Shaping a nanobody against a Mos1 transposase domain

Our target is the Mos1 transposase HTH domain-containing protein from Trichuris suis, possibly a single domain of it: MENRVDVRFQQRAVIKFLFHEGVSSDEIHRRLLEVYKDDALSYPRVKFWIAEFRRGRESICDEPRSGRPIEAASNENVAAMNKMVLENRRIAIAEIMARTKLSCGTVESILRDHLRL

Our starting nanobody, numbered sequentially along its chain, is: QVQLQESGGGLVQAGGSLRLSCAASGSTISYYTIGWYRQAPGKEREFVAGITYNGNTDYADSVKGRFTISRDNAKNTVYLQMNSLKPEDTAVYYCAVDADVLMLYIPREPEFYDYWGQGTQVTVSS

Here is the predicted structure of the unmutated complex.
Amino acid sequence: MENRVDVRFQQRAVIKFLFHEGVSSDEIHRRLLEVYKDDALSYPRVKFWIAEFRRGRESICDEPRSGRPIEAASNENVAAMNKMVLENRRIAIAEIMARTKLSCGTVESILRDHLRL
Amino acid sequence: QVQLQESGGGLVQAGGSLRLSCAASGSTISYYTIGWYRQAPGKEREFVAGITYNGNTDYADSVKGRFTISRDNAKNTVYLQMNSLKPEDTAVYYCAVDADVLMLYIPREPEFYDYWGQGTQVTVSS
Repeated sequence: MENRVDVRFQQRAVIKFLFHEGVSSDEIHRRLLEVYKDDALSYPRVKFWIAEFRRGRESICDEPRSGRPIEAASNENVAAMNKMVLENRRIAIAEIMARTKLSCGTVESILRDHLRL
Repeated sequence: QVQLQESGGGLVQAGGSLRLSCAASGSTISYYTIGWYRQAPGKEREFVAGITYNGNTDYADSVKGRFTISRDNAKNTVYLQMNSLKPEDTAVYYCAVDADVLMLYIPREPEFYDYWGQGTQVTVSS
């Protein structure tokens, strides 16, 4: 079954790549529409991500704007993620986020620091 | 495609309460940010409240403490509980979906919302 969450999440990586290639925002959006059709990110959202990458953002994760504390990597969250990874070693970050309600940054931190992935 | 249908609007006396519902169909909204907007006659559409996929909320200053946004992903529905209603809350209320996924940010700019309901009228009498 095609995962619509993954399709939209992956577009951020496509935008990042094309932006660093020097492709204009209009052309990036046109290519997304051609490939993703109804699942394509809107032009305002494409411009949002381009602006973020232009400012030097390295991650495709959304970050808190208000400086709110990042969720801690609790033992419960680490155990839940470990179980999910053992069930499916190719599980996508977006699926982990959706199931755990954790932020992208927290999921990446747990994968890197606690599960050595 | 997500289709949104608001309900629960009506006429209520000042000081009263209403609960609005925004039922989604066509796709799950569990991964999306949902916003409520309102538009009074002769005014621009304004942000009221929003909720992220993981439950973070934001409110316009004019409704903070009186309104509560919540979501029930099992019912594919978002709610706006409106308490201590005032005549200035009179408006058509719209729910909207930001279809970018897993965002921690709640946009206040309506241009970021991809799908909109038809609206439900709320009228608060003095």

The site is largely helical. On the target, Arg12 and Arg45 offer positive charge, Phe48 and Trp49 an aromatic surface, and Val5, Phe9, Ala94, Met97 and Ala98 a hydrophobic patch, with loops around Asp62 and Lys101 alongside. The nanobody meets this site mostly through CDR3.

Every structure and outcome here comes from computation, and none from experiment. Each variant is built on the best design so far, the incumbent, and compared with it.

We begin in CDR3. The binder with aspartate in place of Val101 is predicted to fall far short of the incumbent. Valine rests against the target's Val5, Arg8 and Phe9, and its backbone hydrogen-bonds to Arg12. With aspartate, no reliable bound structure emerges. Despite the nearby arginines, pressing a charge against Val5 and Phe9 is probably too costly.

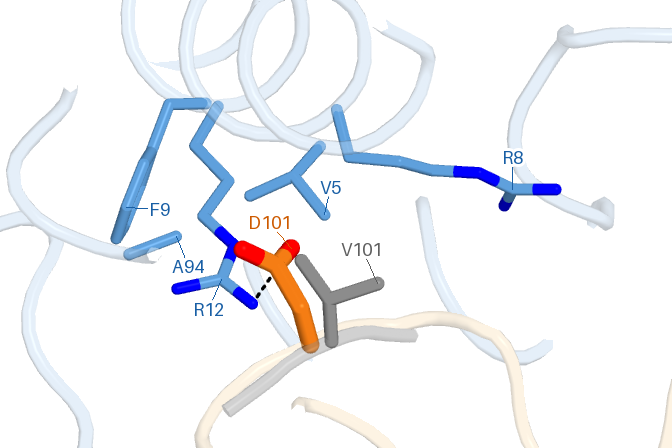
Aspartate in place of Val101 near the target's Val5, Arg8, Phe9 and Arg12, with the old side chain gray, the new one orange and target residues blue. The close-ups each come from a single predicted structure, whose polar contacts are dashed; some don't hold up in repeat predictions, and the text doesn't count them.

Proline in place of the same Val101 shifts predicted binding favorably. It keeps all of valine's contacts, including the backbone hydrogen bond, and the binder's Tyr53 gains contact with the target's Met97. Proline is also compact and nonpolar, and its ring may hold the loop in a suitable shape. This variant becomes the incumbent.

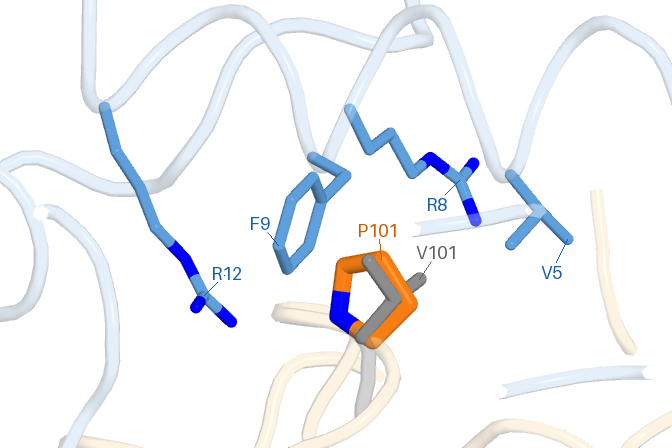
Proline in place of Val101, beside the target's Val5, Arg8, Phe9 and Arg12.

Next door, modeling suggests that with glutamate in place of Asp100 the binder loses much of its affinity. Aspartate forms salt bridges with the target's Arg12 and Arg45, hydrogen-bonds to Trp49 and lies against Leu41. Glutamate preserves the charge, yet yields no dependable pose. Its extra methylene presumably carries the carboxylate out of position.

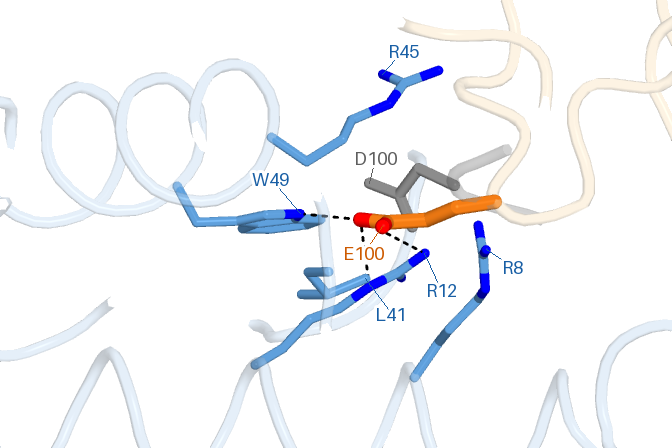
Glutamate in place of Asp100, among the target's Arg12, Leu41, Arg45 and Trp49.

Over in CDR2, leucine in place of Tyr53 makes for a worse binder in the prediction. Tyrosine touches the target's Met97 and Lys101 and hydrogen-bonds to the backbone of the target's Leu102. Leucine keeps only Met97, and a few contacts shift elsewhere. The likely cost is the loss of the ring's reach and its hydroxyl.

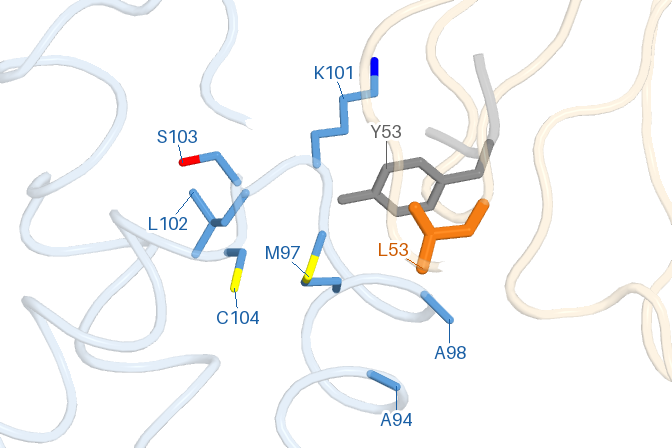
Leucine in place of Tyr53, near the target's Met97, Lys101 and Leu102.

In CDR1, aspartate in place of Thr28 makes the modeled interaction neither appreciably stronger nor weaker. Threonine leans on the target's Glu2, while aspartate finds no lasting partner, as might be expected beside another acid. The binder's Tyr105 also lets go of the target's Arg65. Neither contact seems worth much, and we keep threonine.

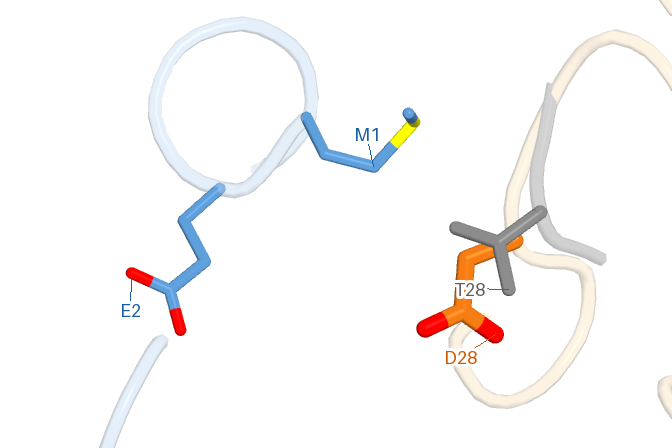
Aspartate in place of Thr28, near the target's Met1 and Glu2.

Benchmarked against the incumbent, the variant with serine in place of Asp100 ranks far lower for predicted binding. The model cannot settle on a complex. Serine can hydrogen-bond, but it is short and neutral, so it cannot replace the salt bridges to the target's Arg12 and Arg45.

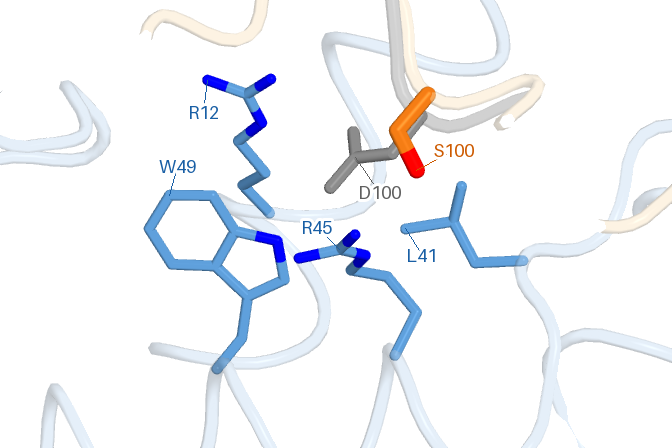
Serine in place of Asp100, laid onto the earlier pose with the target's Arg12, Leu41, Arg45 and Trp49.

The binder with glutamine in place of Ser27 roughly matches the incumbent in predicted binding. This CDR1 serine only grazes the target's Glu2 and Arg4. The longer glutamine settles against Arg4, while the binder's Tyr105 again loses the target's Arg65. Extra contact at this edge apparently buys little, so serine stays.

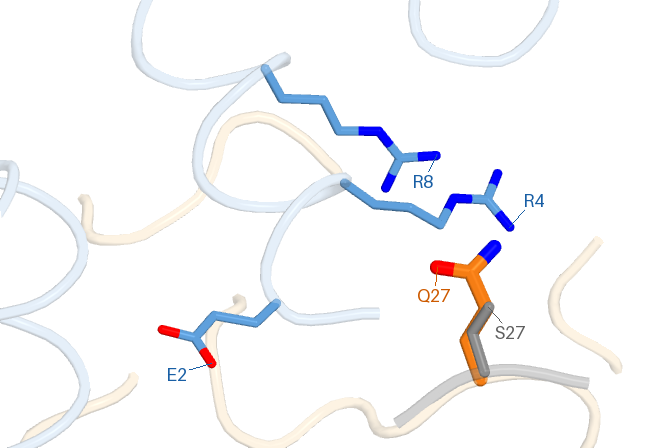
Glutamine in place of Ser27, near the target's Glu2, Arg4 and Arg8.

Phenylalanine in place of Asp100 shifts predicted binding sharply for the worse, and no credible pose remains. The ring offers the target's Arg12 and Arg45 no countercharge, and it is probably too bulky for the space that aspartate occupies beside Leu41 and Trp49.

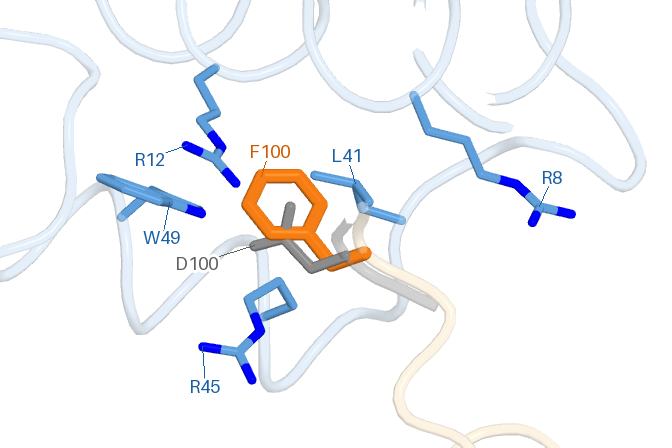
Phenylalanine in place of Asp100, laid onto the earlier pose with the target's Arg12, Leu41, Arg45 and Trp49.

Modeling suggests that with glutamine in place of Pro101 the binder suffers a large loss of affinity. Proline's fit against the target's Val5, Arg8 and Phe9 gives way to an uncertain placement. Taking valine, proline, aspartate and glutamine together, we can infer that this spot suits a compact, nonpolar side chain.

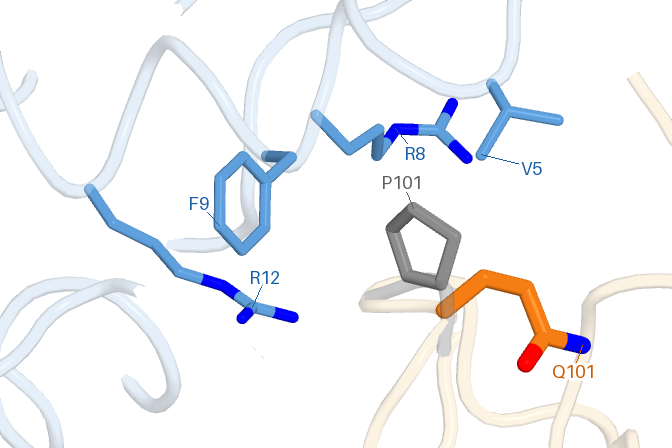
Glutamine in place of Pro101, beside the target's Val5, Arg8, Phe9 and Arg12.

Now a pair of CDR3 mutations: arginine in place of Asp98, with leucine in place of Phe112, makes for a far worse binder in the model. In the incumbent, Asp98 forms a salt bridge with the target's Arg45, and Phe112 covers Pro44, Arg45 and Phe48. The variant has no trustworthy pose. Setting arginine against arginine is a plausible cause, but this variant alone cannot separate the two mutations.

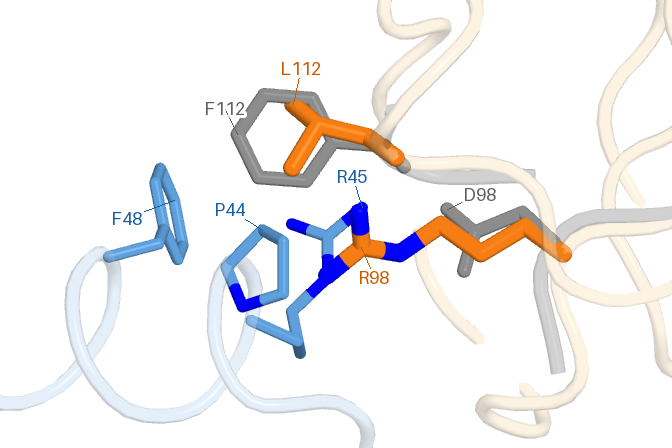
Arginine in place of Asp98 and leucine in place of Phe112, laid onto the earlier pose with the target's Pro44, Arg45 and Phe48.

Relative to the incumbent, glutamate in place of Asp98 makes the predicted interaction far weaker. The salt bridge to the target's Arg45 survives, and the binder's Tyr105 even gains a hydrogen bond to the backbone of Arg65. However, the binder's Tyr53 loses Met97 and its Phe112 loses Phe48. The longer acid may nudge the loop out of register, though these contacts hardly explain so large a drop.

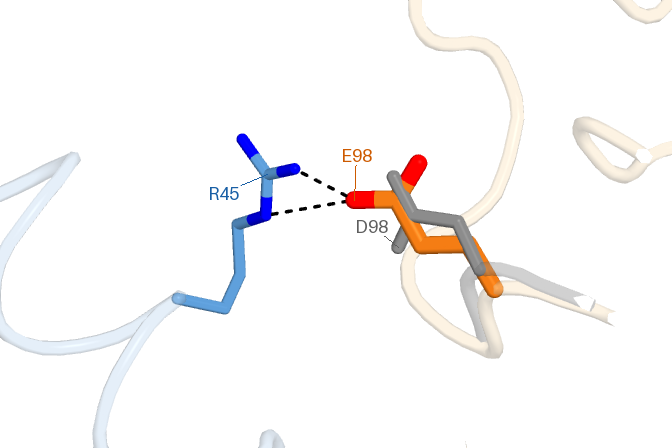
Glutamate in place of Asp98, with the target's Arg45.

Against the incumbent, the variant with proline in place of the binder's Leu102 ranks far lower for computed binding. This CDR3 leucine reaches into the patch formed by the target's Phe9, Ala94, Met97 and Ala98. With proline, no convincing complex forms. It probably falls short of that patch, and may also distort the backbone, coming directly after another proline.

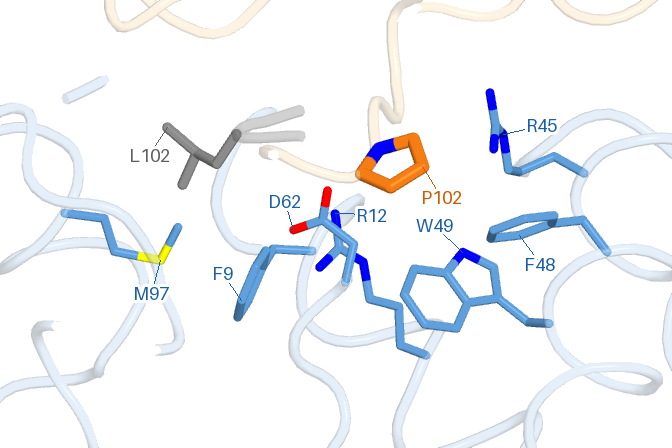
Proline in place of the binder's Leu102, laid onto the earlier pose with target residues including Phe9, Arg12 and Met97.

The binder with isoleucine in place of Met103 is predicted to underperform the incumbent. Methionine extends from CDR3 to the target's Phe48, Trp49 and Asp62. Isoleucine retains only Asp62, and a new hydrogen bond from the binder's Tyr105 to Arg45 does not make up the difference. Reaching those aromatic rings seems to take a long, flexible chain.

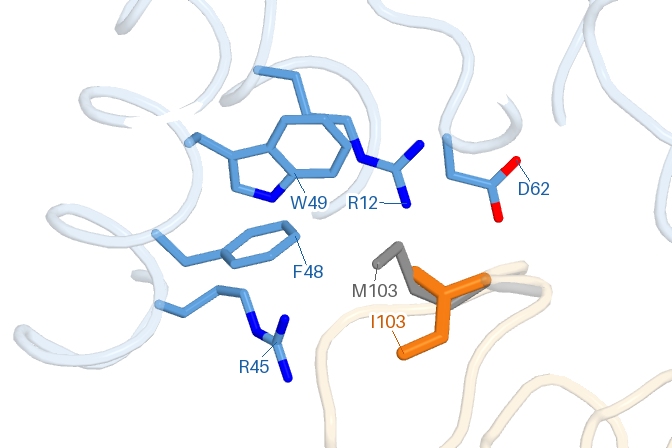
Isoleucine in place of Met103, near the target's Phe48, Trp49 and Asp62.

Leucine in place of Phe112, this time alone, moves predicted binding in a favorable direction. Leucine stays on the target's Pro44 and Arg45 but gives up Phe48, and the binder's Tyr105 loses Arg65. The contacts therefore do not explain the gain. The result does point to Arg98 as the trouble in the earlier pair. Leu112 joins Pro101 in the new incumbent.

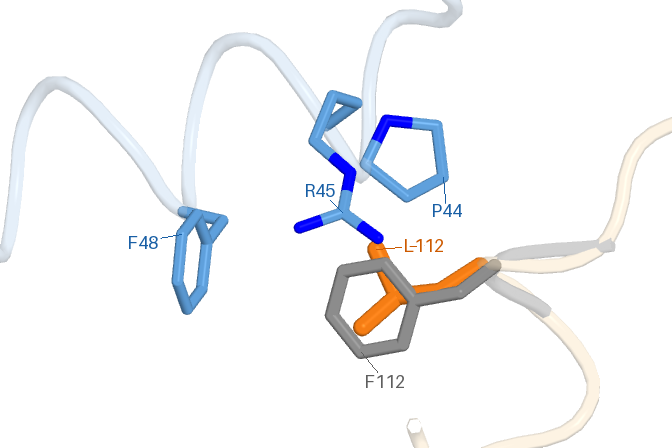
Leucine in place of Phe112, beside the target's Pro44, Arg45 and Phe48.

With asparagine in place of Thr28 and glutamine in place of Leu104, modeling suggests that the binder gains affinity. At position 28, simple contact with the target's Glu2 becomes a backbone hydrogen bond. At position 104, in CDR3, glutamine keeps leucine's backbone hydrogen bond to the target's Asp62 and its contacts with Glu63 and Ser103, but no longer packs against Asp62. Amides may suit these polar surroundings, although we cannot credit either mutation individually. Both pass into the incumbent.

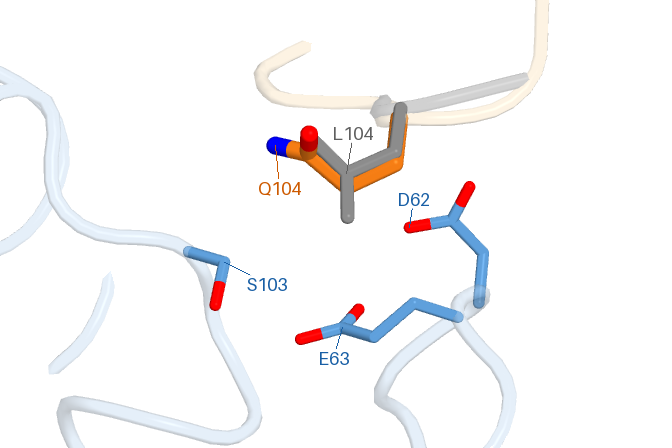
Glutamine in place of Leu104, beside the target's Asp62, Glu63 and Ser103.

Phenylalanine in place of the binder's Leu102 makes for an essentially unchanged binder in the prediction. Like leucine, it contacts the target's Val5, Phe9, Ala94, Met97 and Ala98. It adds Met1, while the binder's Tyr53 loses Met97. The patch appears to accept either large hydrophobic side chain, and leucine stays.

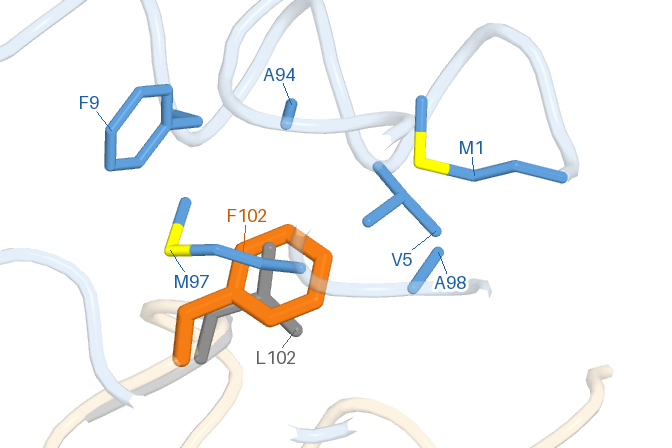
Phenylalanine in place of the binder's Leu102, among the target's Met1, Val5, Phe9, Ala94, Met97 and Ala98.

Relative to the incumbent, asparagine in place of Asp100 makes the modeled interaction far weaker. Asparagine has nearly the same shape but no charge. It still touches the target's Arg45, but the salt bridges, the Trp49 hydrogen bond and the Leu41 contact all disappear. Alongside glutamate, serine and phenylalanine, this suggests that both charge and length matter here.

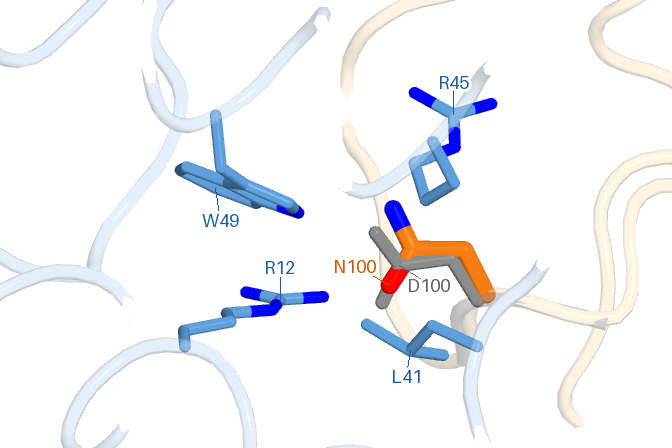
Asparagine in place of Asp100, among the target's Arg12, Leu41, Arg45 and Trp49.

The best design overall carries Asn28, Pro101, Gln104 and Leu112. It is predicted to bind far better than the starting nanobody, with a confidently modeled interface, and its sequence is: QVQLQESGGGLVQAGGSLRLSCAASGSNISYYTIGWYRQAPGKEREFVAGITYNGNTDYADSVKGRFTISRDNAKNTVYLQMNSLKPEDTAVYYCAVDADPLMQYIPREPELYDYWGQGTQVTVSS

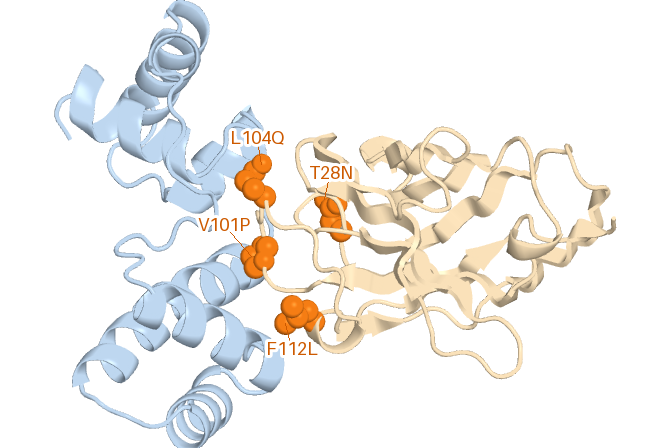
The final complex, with the target pale blue, the binder pale orange and the side chains that differ from the start as orange spheres.

So what does this target want? The predictions favor a CDR3 that pairs precisely placed acids with hydrophobic neighbors. They favor aspartate at binder position 100, facing the target's Arg12, Arg45 and Trp49, and aspartate at 98, facing Arg45. Binder position 101 calls for a compact nonpolar residue against Val5 and Phe9, with proline ahead of valine. Position 102 takes leucine or phenylalanine in the hydrophobic patch, and 103 prefers methionine reaching Phe48 and Trp49. In CDR2, Tyr53 is favored for its ring and its hydrogen bond to the target's backbone.

Around that core, the predictions prefer leucine to phenylalanine at binder position 112 and favor Asn28 and Gln104 as a pair, while the single mutations tried at 27 and 28 make little difference. They argue against lengthening either aspartate, removing the charge at 100 or reversing it at 98, and against a polar side chain at 101, proline at 102, isoleucine at 103 or leucine at 53.